Interviewer: What is the target, and where is the site?

Designer: It is the Glu S.griseus protease inhibitor, a small protein from rosid plants. The site spans one face of a helix, the neighbouring strands and their adjoining loops. All the structures and binding outcomes here are computed predictions, not measurements.

Interviewer: The target sequence is: MADVCSDTGKSSWPELVGINGEVAAKIIVRENPKVGAGIVKEGMMVTMDFRCDRVRVWVDKYGIVKNIPHIG

The binder is a nanobody, and it starts as: EVQLLESGGGEVQPGGSLRLSCAASGFTISSADMSWYRQAPGKQREWVSTIFPDGSTYYAESVKGRFTISRDNAKNTLYLQMSSLRAEDTAVYYCAKGPDGYWFTINNERYVGYWGQGTLVTVKP

Predicted complex (target, then binder):
């Protein structure tokens, strides 16, 4: 595939690492309304597919964002 | 059980106004992302507007300045005030609630958790 996503909207949120995951998810959808953002706890099994309209917000056991949220 | 019950549809002349209502039960309306979608005959369903729990509102470009989303938390009811209606606004309008749990969306129908039955709005030529 030469172009996986044709959308030019924001696709990565490095600034959200370390904040509350729910707050982060709300910021993500406000900044890119085309995505859904969901909280995923560290260690949970997820599908290995790629989606242009999904942001997984990986959080630790305290609900704090551990990884840079991005489209995928 | 989550239920969404739309009303207020009908026939209206171009330039006219209608207010759609969506009575919610089984959850507190102010706790969820609430949206309106519409589907014109022979077309894909499209997003119209969303209101977040914090009161933030978002609109499709085609309806900005003409439609207003709101809610009455005491009545647990979502509204869509439509004005300056055009033939292109003819559609079945659906109330939508975001999914249970920790997923958030503004305009992506794949993340809608619950749909109402729809109410028909017809803008006569």
């Amino acid at each position: 595939m030469a172009d996986v996503c044709s959308d030019t909207g924001k696709s990565s949120w490095p600034e959200l690492v370390g904040i509350n995951g729910e707050v982060a998810a709300k910021i993500i959808v406000r900044e890119n309304p085309k995505v859904g953002a969901g909280i995923v706890k560290e260690g949970m099994m997820v599908t290995m597919d790629f989606r242009c309209d999904r942001v997984r917000v990986w959080v630790d056991k305290y609900g704090i964002v551990k990884n840079i949220p991005h489209i995928g | 059980e989550v239920q969404l019950l739309e009303s207020g549809g009908g026939e209206v002349q171009p330039g006219g106004s209608l207010r759609l209502s969506c009575a919610a039960s089984g959850f507190t309306i102010s706790s969820a992302d609430m949206s309106w979608y519409r589907q014109a005959p022979g077309k894909q369903r499209e997003w119209v507007s969303t209101i977040f729990p914090d009161g933030s509102t978002y609109y499709a470009e085609s309806v900005k300045g003409r439609f207003t989303i709101s809610r009455d938390n005491a009545k647990n009811t979502l509204y869509l005030q439509m004005s300056s209606l055009r033939a292109e606004d003819t559609a079945v309008y659906y109330c939508a609630k975001g999914p249970d749990g920790y997923w958030f969306t503004i305009n992506n129908e794949r993340y809608v958790g619950y749909w109402g039955q729809g109410t028909l709005v017809t803008v006569k030529p």

Numbering runs sequentially along each chain, not by an antibody scheme. Each trial is compared with the parent, meaning the best design so far. What does Phe104→Ile do, in the binder's CDR3 loop?

Designer: It is predicted to be deleterious, so Phe104 stays. Neither the starting design nor this variant can be placed reliably on the target, so contacts cannot explain the result.

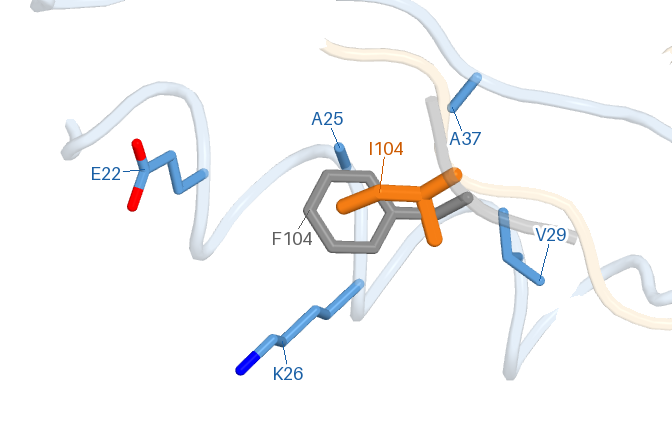
Phe104→Ile, with the old side chain in gray, the new one in orange and target residues Glu22, Ala25, Lys26, Val29 and Ala37 in blue. Throughout, dashed lines are the polar contacts of just the one model drawn; the text counts only contacts that most of the models share.

Interviewer: And Trp103→Thr, next door?

Designer: That replacement is also predicted to be deleterious and is dropped. A large aromatic side chain becomes a small polar one, but the binder's placement is uncertain with either.

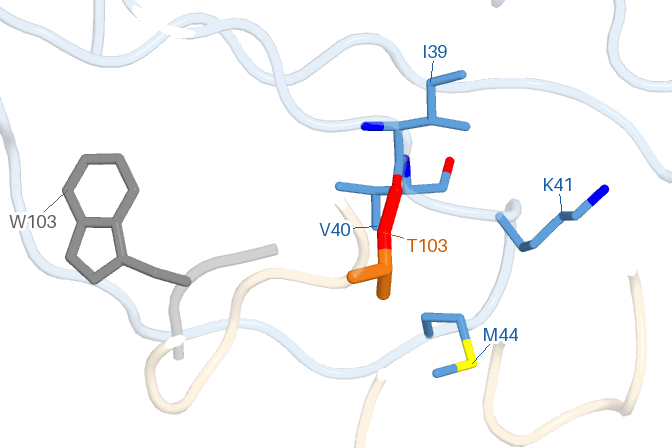
Trp103→Thr, with the old binder laid onto the new pose near target Ile39, Val40, Lys41 and Met44.

Interviewer: What about Asn107→Glu, further along CDR3?

Designer: It is predicted to be beneficial, and this variant becomes the parent. There is now a credible pose, in which Glu107 rests against target Pro33, shares a backbone hydrogen bond with it and forms a salt bridge with target Lys34. The new negative charge plausibly helps locate the loop.

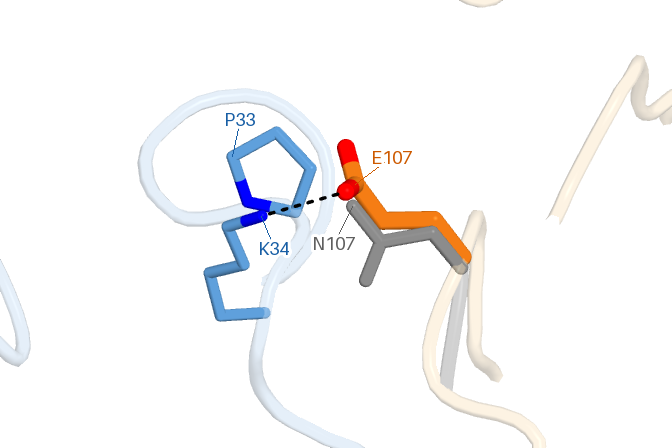
Asn107→Glu beside target Pro33 and Lys34.

Interviewer: How does Phe104→Ile fare on this parent?

Designer: Here it is predicted to be beneficial, and it is kept. Both residues contact Ala25, Lys26 and Val29 on the target helix and make a backbone hydrogen bond with target Ala37; only phenylalanine reaches target Glu22. Binder Thr105 gains a hydrogen bond to the backbone of target Val35, while binder Phe52, Tyr58 and Tyr111 lose contact with target Val29, Arg30 and Arg54, respectively. The smaller hydrophobic side chain may seat the loop better. Evidently a replacement's effect can depend on the surrounding sequence.

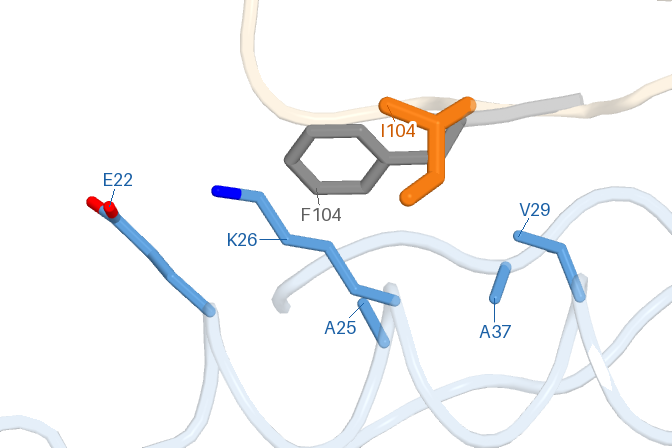
Phe104→Ile with target Glu22, Ala25, Lys26, Val29 and Ala37.

Interviewer: What happens with Thr105→Ser?

Designer: The prediction is beneficial, so Ser105 carries forward. Serine lacks threonine's methyl group but keeps the hydrogen bond to the backbone of target Val35. Meanwhile binder Glu107 loses its backbone bond with target Pro33 and its close packing against Lys34, though not the salt bridge. These contacts do not explain the gain.

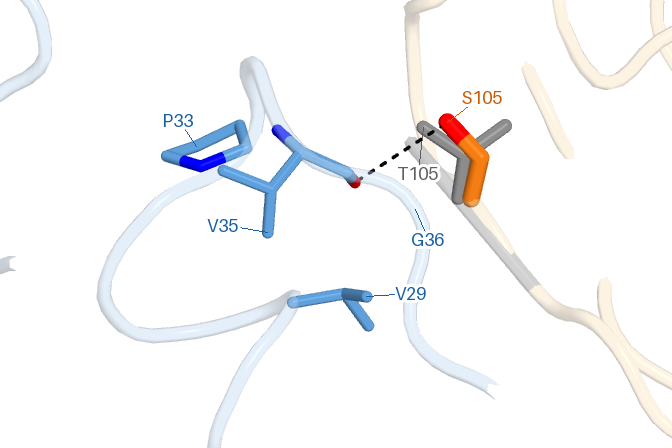
Thr105→Ser among target Val29, Pro33, Val35 and Gly36.

Interviewer: And Asn108→Asp?

Designer: It is predicted to be strongly deleterious, and the parent stands. Asn108 hydrogen-bonds to target Asp53 and to the backbone of target Lys34; with aspartate, no reliable pose emerges. The likely reason is that an amide able to donate hydrogen bonds becomes a carboxylate that cannot, right beside a negative charge on the target.

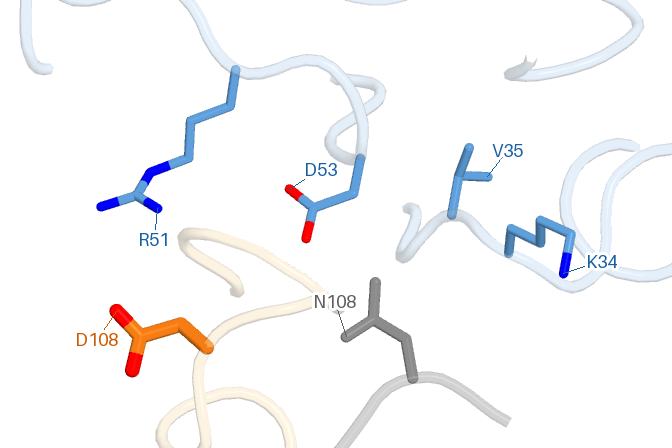
Asn108→Asp, with the variant laid onto the earlier design's pose near target Lys34, Val35, Arg51 and Asp53.

Interviewer: What does Tyr102→Gly do, earlier in CDR3?

Designer: This one is predicted to be beneficial and joins the parent. Tyrosine lies against target Glu22 and Ile39, with a backbone hydrogen bond to Ile39, whereas glycine only grazes target Ala37 and Gly38. However, binder Glu107 recovers its backbone bond with target Pro33 and its packing against Lys34. Less bulk or more flexibility may let the rest of the loop settle.

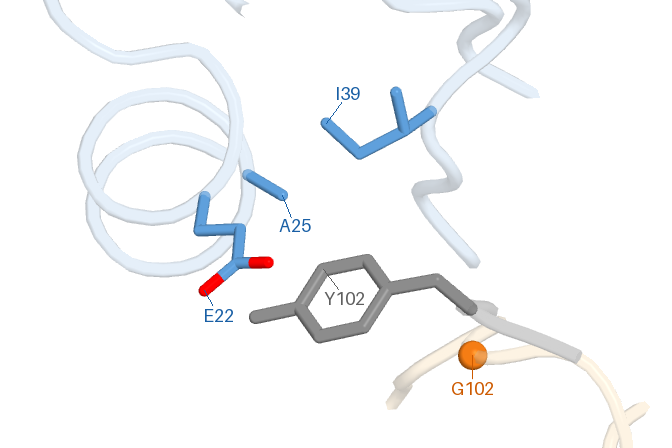
Tyr102→Gly with target Glu22, Ala25 and Ile39.

Interviewer: How about Glu107→Tyr?

Designer: The predicted effect is strongly deleterious, so Glu107 remains. Tyrosine still touches target Pro33 and Lys34, but the salt bridge and backbone hydrogen bond are gone. Surface contact alone seems a poor substitute for those polar interactions.

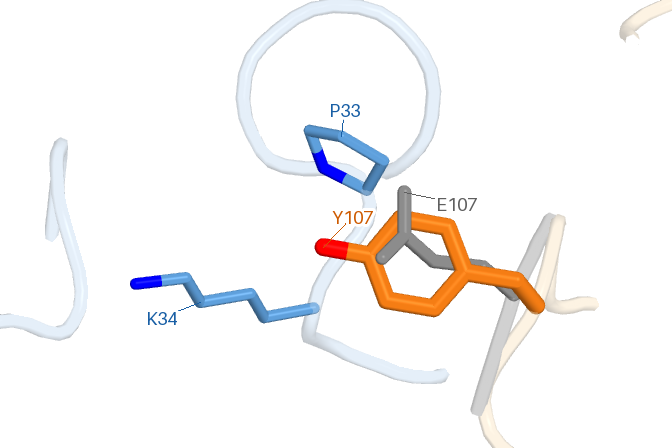
Glu107→Tyr beside target Pro33 and Lys34.

Interviewer: What comes of Ile104→Asn?

Designer: It is predicted to be strongly deleterious and is discarded. Asparagine keeps the contact with target Val29 and the backbone bond with Ala37, and adds hydrogen bonds to Lys26 and the Ala37 backbone, but gives up packing against Ala25 and Lys26. Binder Trp103 loses target Val55 and Arg56, and binder Ser105 loses its bond to target Val35. Target Arg30 gains a contact with binder Phe52 and a salt bridge with binder Asp54, which do not compensate. This helix patch appears to prefer a nonpolar side chain to extra hydrogen bonds.

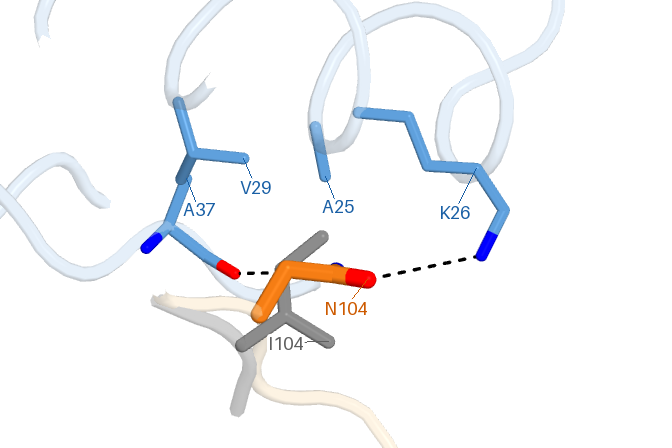
Ile104→Asn with target Ala25, Lys26, Val29 and Ala37.

Interviewer: And Asn108→Asp, now that the parent carries Gly102?

Designer: Again the prediction is strongly deleterious, and Asn108 stays. The parent's hydrogen bonds to target Asp53 and the Lys34 backbone give way to an uncertain placement. The same result on both parents supports the idea that an acid is unwelcome here.

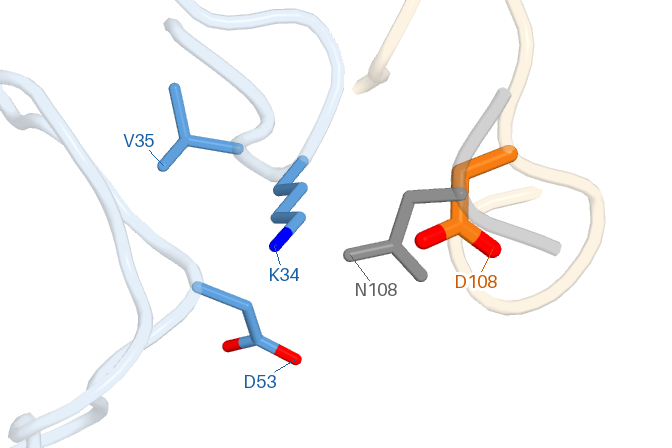
Asn108→Asp with target Lys34, Val35 and Asp53.

Interviewer: What about Arg110→Tyr, also in CDR3?

Designer: It is predicted to be neutral, leaving the parent unchanged. Arginine forms a salt bridge with target Asp53 but sits near the positive charge of target Arg51. Tyrosine simply leans against Arg51. Losing an attraction and a repulsion together may roughly cancel.

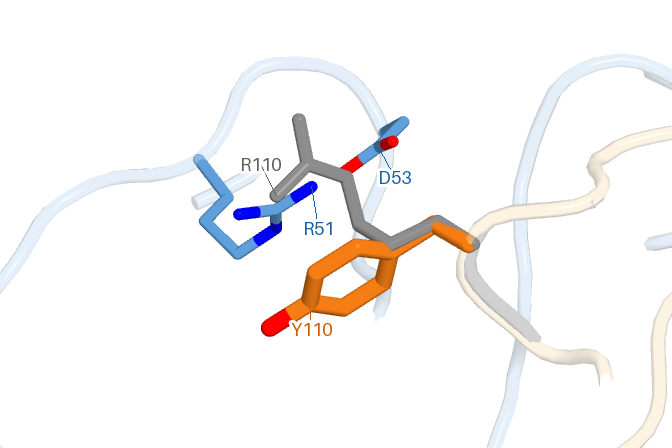
Arg110→Tyr beside target Arg51 and Asp53.

Interviewer: How does Glu107→Arg fare?

Designer: Reversing that charge is predicted to be deleterious, so glutamate is retained. Arginine keeps contact with target Pro33 but loses the backbone bond there and all interaction with target Lys34. That fits a lysine favoring an acidic partner.

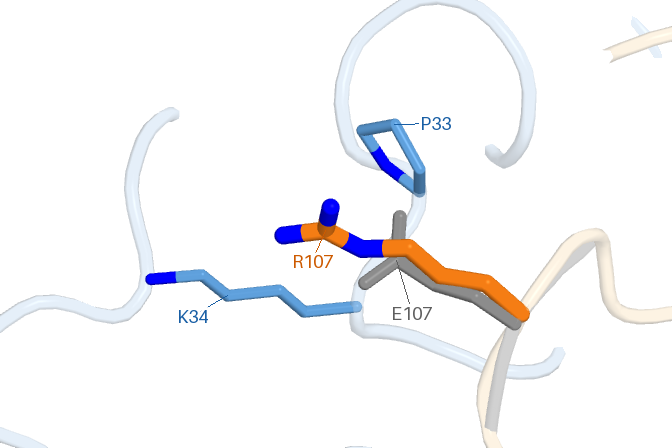
Glu107→Arg with target Pro33 and Lys34.

Interviewer: And Arg110→His?

Designer: This trial comes out neutral in the prediction and is not carried forward. Histidine gives up the salt bridge with target Asp53, and instead touches and hydrogen-bonds to target Arg51. Binder Ile106 also gains contact with target Arg30. It looks like an even exchange.

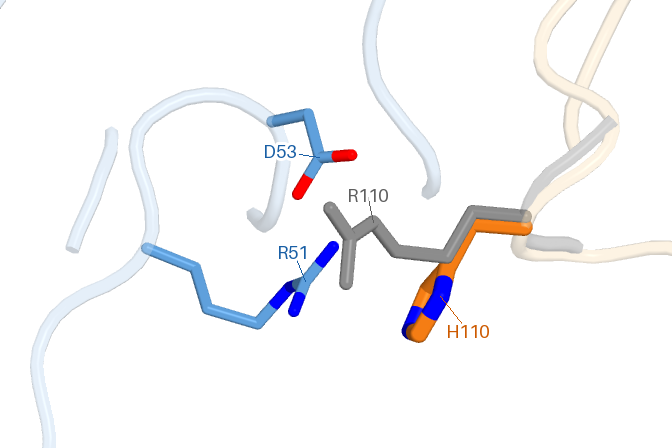
Arg110→His near target Arg51 and Asp53.

Interviewer: What does Trp103→Ile do?

Designer: It is predicted to be deleterious, and Trp103 stays. Tryptophan spreads over the target strands, covering Gly36, Ala37, Gly38, Arg54, Val55 and Arg56, while isoleucine reaches only Gly36. A hydrogen bond gained between binder Tyr111 and target Asp53 does not make up the difference. Glycines leave the target backbone exposed, which probably suits a flat ring better than a branched chain.

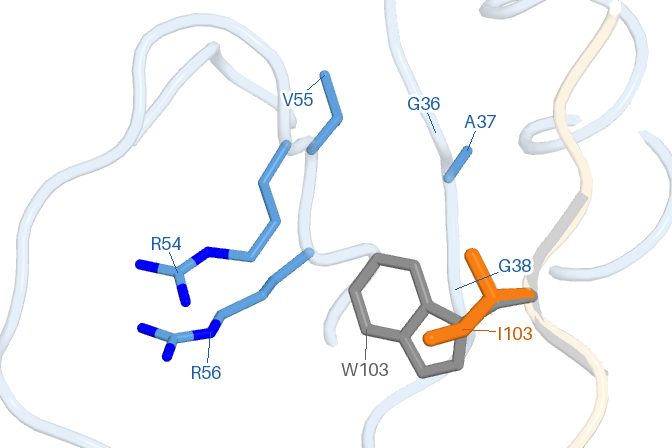
Trp103→Ile with target Gly36, Ala37, Gly38, Arg54, Val55 and Arg56.

Interviewer: How about Arg110→Asn?

Designer: The predicted effect is neutral, so the parent keeps arginine. Asparagine trades the salt bridge with target Asp53 for a hydrogen bond and removes the like charge near target Arg51. Binder Asp54 gains a salt bridge with target Arg30. A positive charge at binder position 110 appears dispensable.

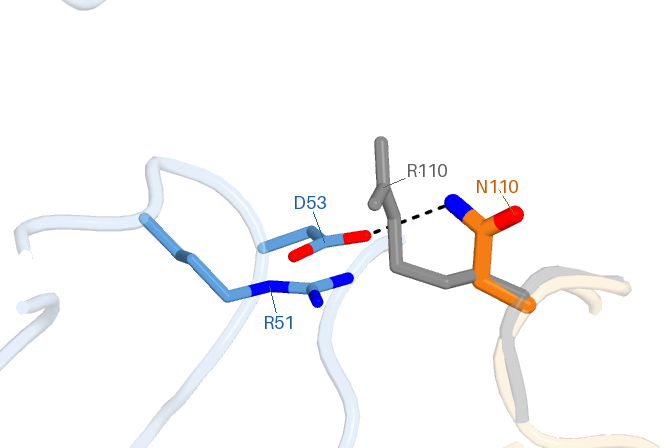
Arg110→Asn with target Arg51 and Asp53.

Interviewer: Over in CDR2, what happens with Tyr58→Phe?

Designer: It is predicted to be neutral, and Tyr58 remains. Tyrosine only brushes target Arg30, whereas phenylalanine, lacking the hydroxyl, sits against it. Binder Asp54 and Ser56 add a salt bridge and a hydrogen bond to that arginine, and binder Phe52 meets target Val29. These additions bring no clear gain, suggesting that CDR2 is secondary here.

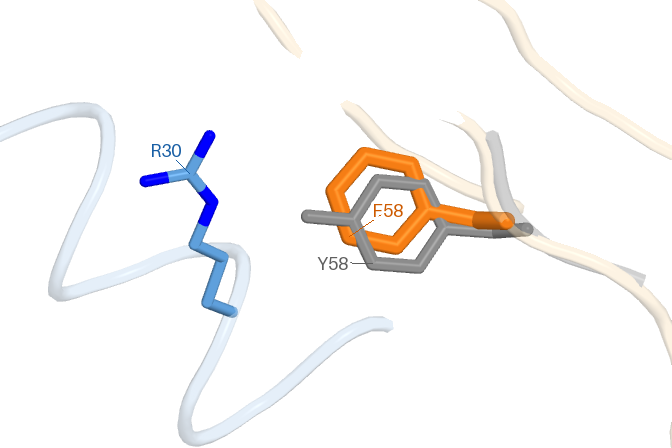
Tyr58→Phe beside target Arg30.

Interviewer: And Glu107→His, back in CDR3?

Designer: That replacement is predicted to be deleterious and is set aside. Histidine contacts target Pro33 and Lys34 without glutamate's salt bridge or backbone bond. A new salt bridge between binder Asp54 and target Lys26 apparently cannot cover the loss.

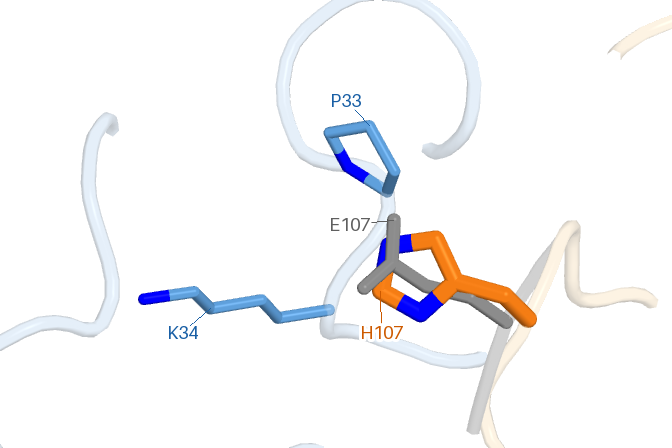
Glu107→His near target Pro33 and Lys34.

Interviewer: What about Trp103→Phe?

Designer: The prediction is neutral, so tryptophan stays. Phenylalanine loses target Val55 and Arg56 but still covers Gly36, Ala37, Gly38 and Arg54. Set beside the isoleucine result, this suggests that an aromatic face matters more than tryptophan's full reach.

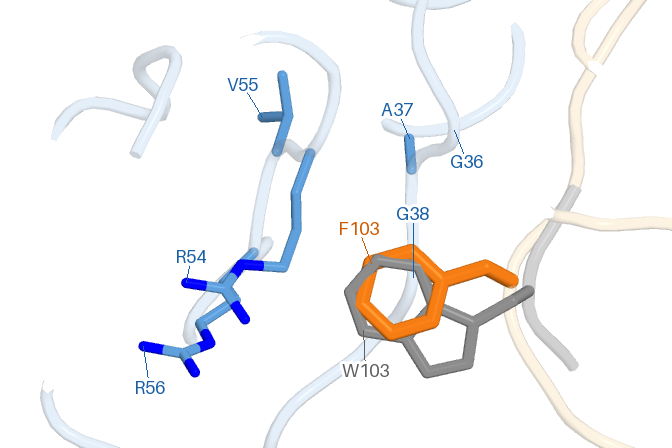
Trp103→Phe with target Gly36, Ala37, Gly38, Arg54, Val55 and Arg56.

Interviewer: Which design is best overall?

Designer: The one carrying Tyr102→Gly + Phe104→Ile + Thr105→Ser + Asn107→Glu. It is predicted to be far better than the start, with a confidently modelled interface. Its sequence is: EVQLLESGGGEVQPGGSLRLSCAASGFTISSADMSWYRQAPGKQREWVSTIFPDGSTYYAESVKGRFTISRDNAKNTLYLQMSSLRAEDTAVYYCAKGPDGGWISIENERYVGYWGQGTLVTVKP

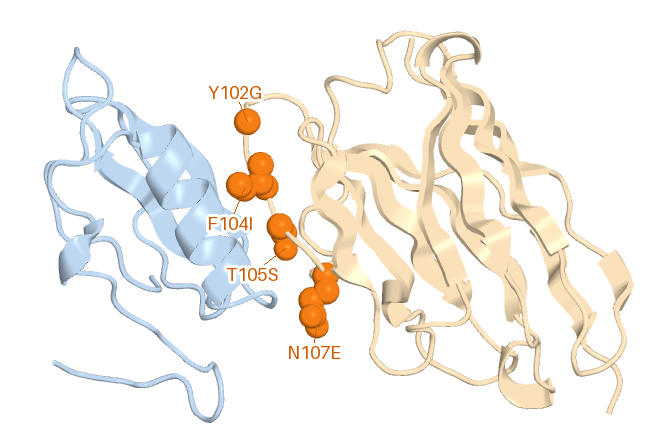
The whole final complex, with the target pale blue, the binder pale orange and side chains that differ from the start as orange spheres.

Interviewer: So what does this target want from a binder?

Designer: The predictions favor an interface carried by CDR3. They favor an aromatic ring at binder position 103 over the target's glycine-containing strand, and a compact hydrophobic residue at 104 against the helix, with isoleucine preferred once Glu107 is present. Glutamate at 107 pairs with target Lys34, and asparagine at 108 bonds to target Asp53 and the Lys34 backbone.

Around that core, small residues are favored at binder positions 102 and 105. Binder Ile106 lies against target Val29 and Pro33, and binder Tyr111 against target Gly36 and Asp53. Position 110 tolerates varied side chains, and extra CDR2 contacts offer no clear advantage. What the predictions disfavor is isoleucine or threonine at 103, polar asparagine at 104, losing the acid at 107, and introducing one at 108.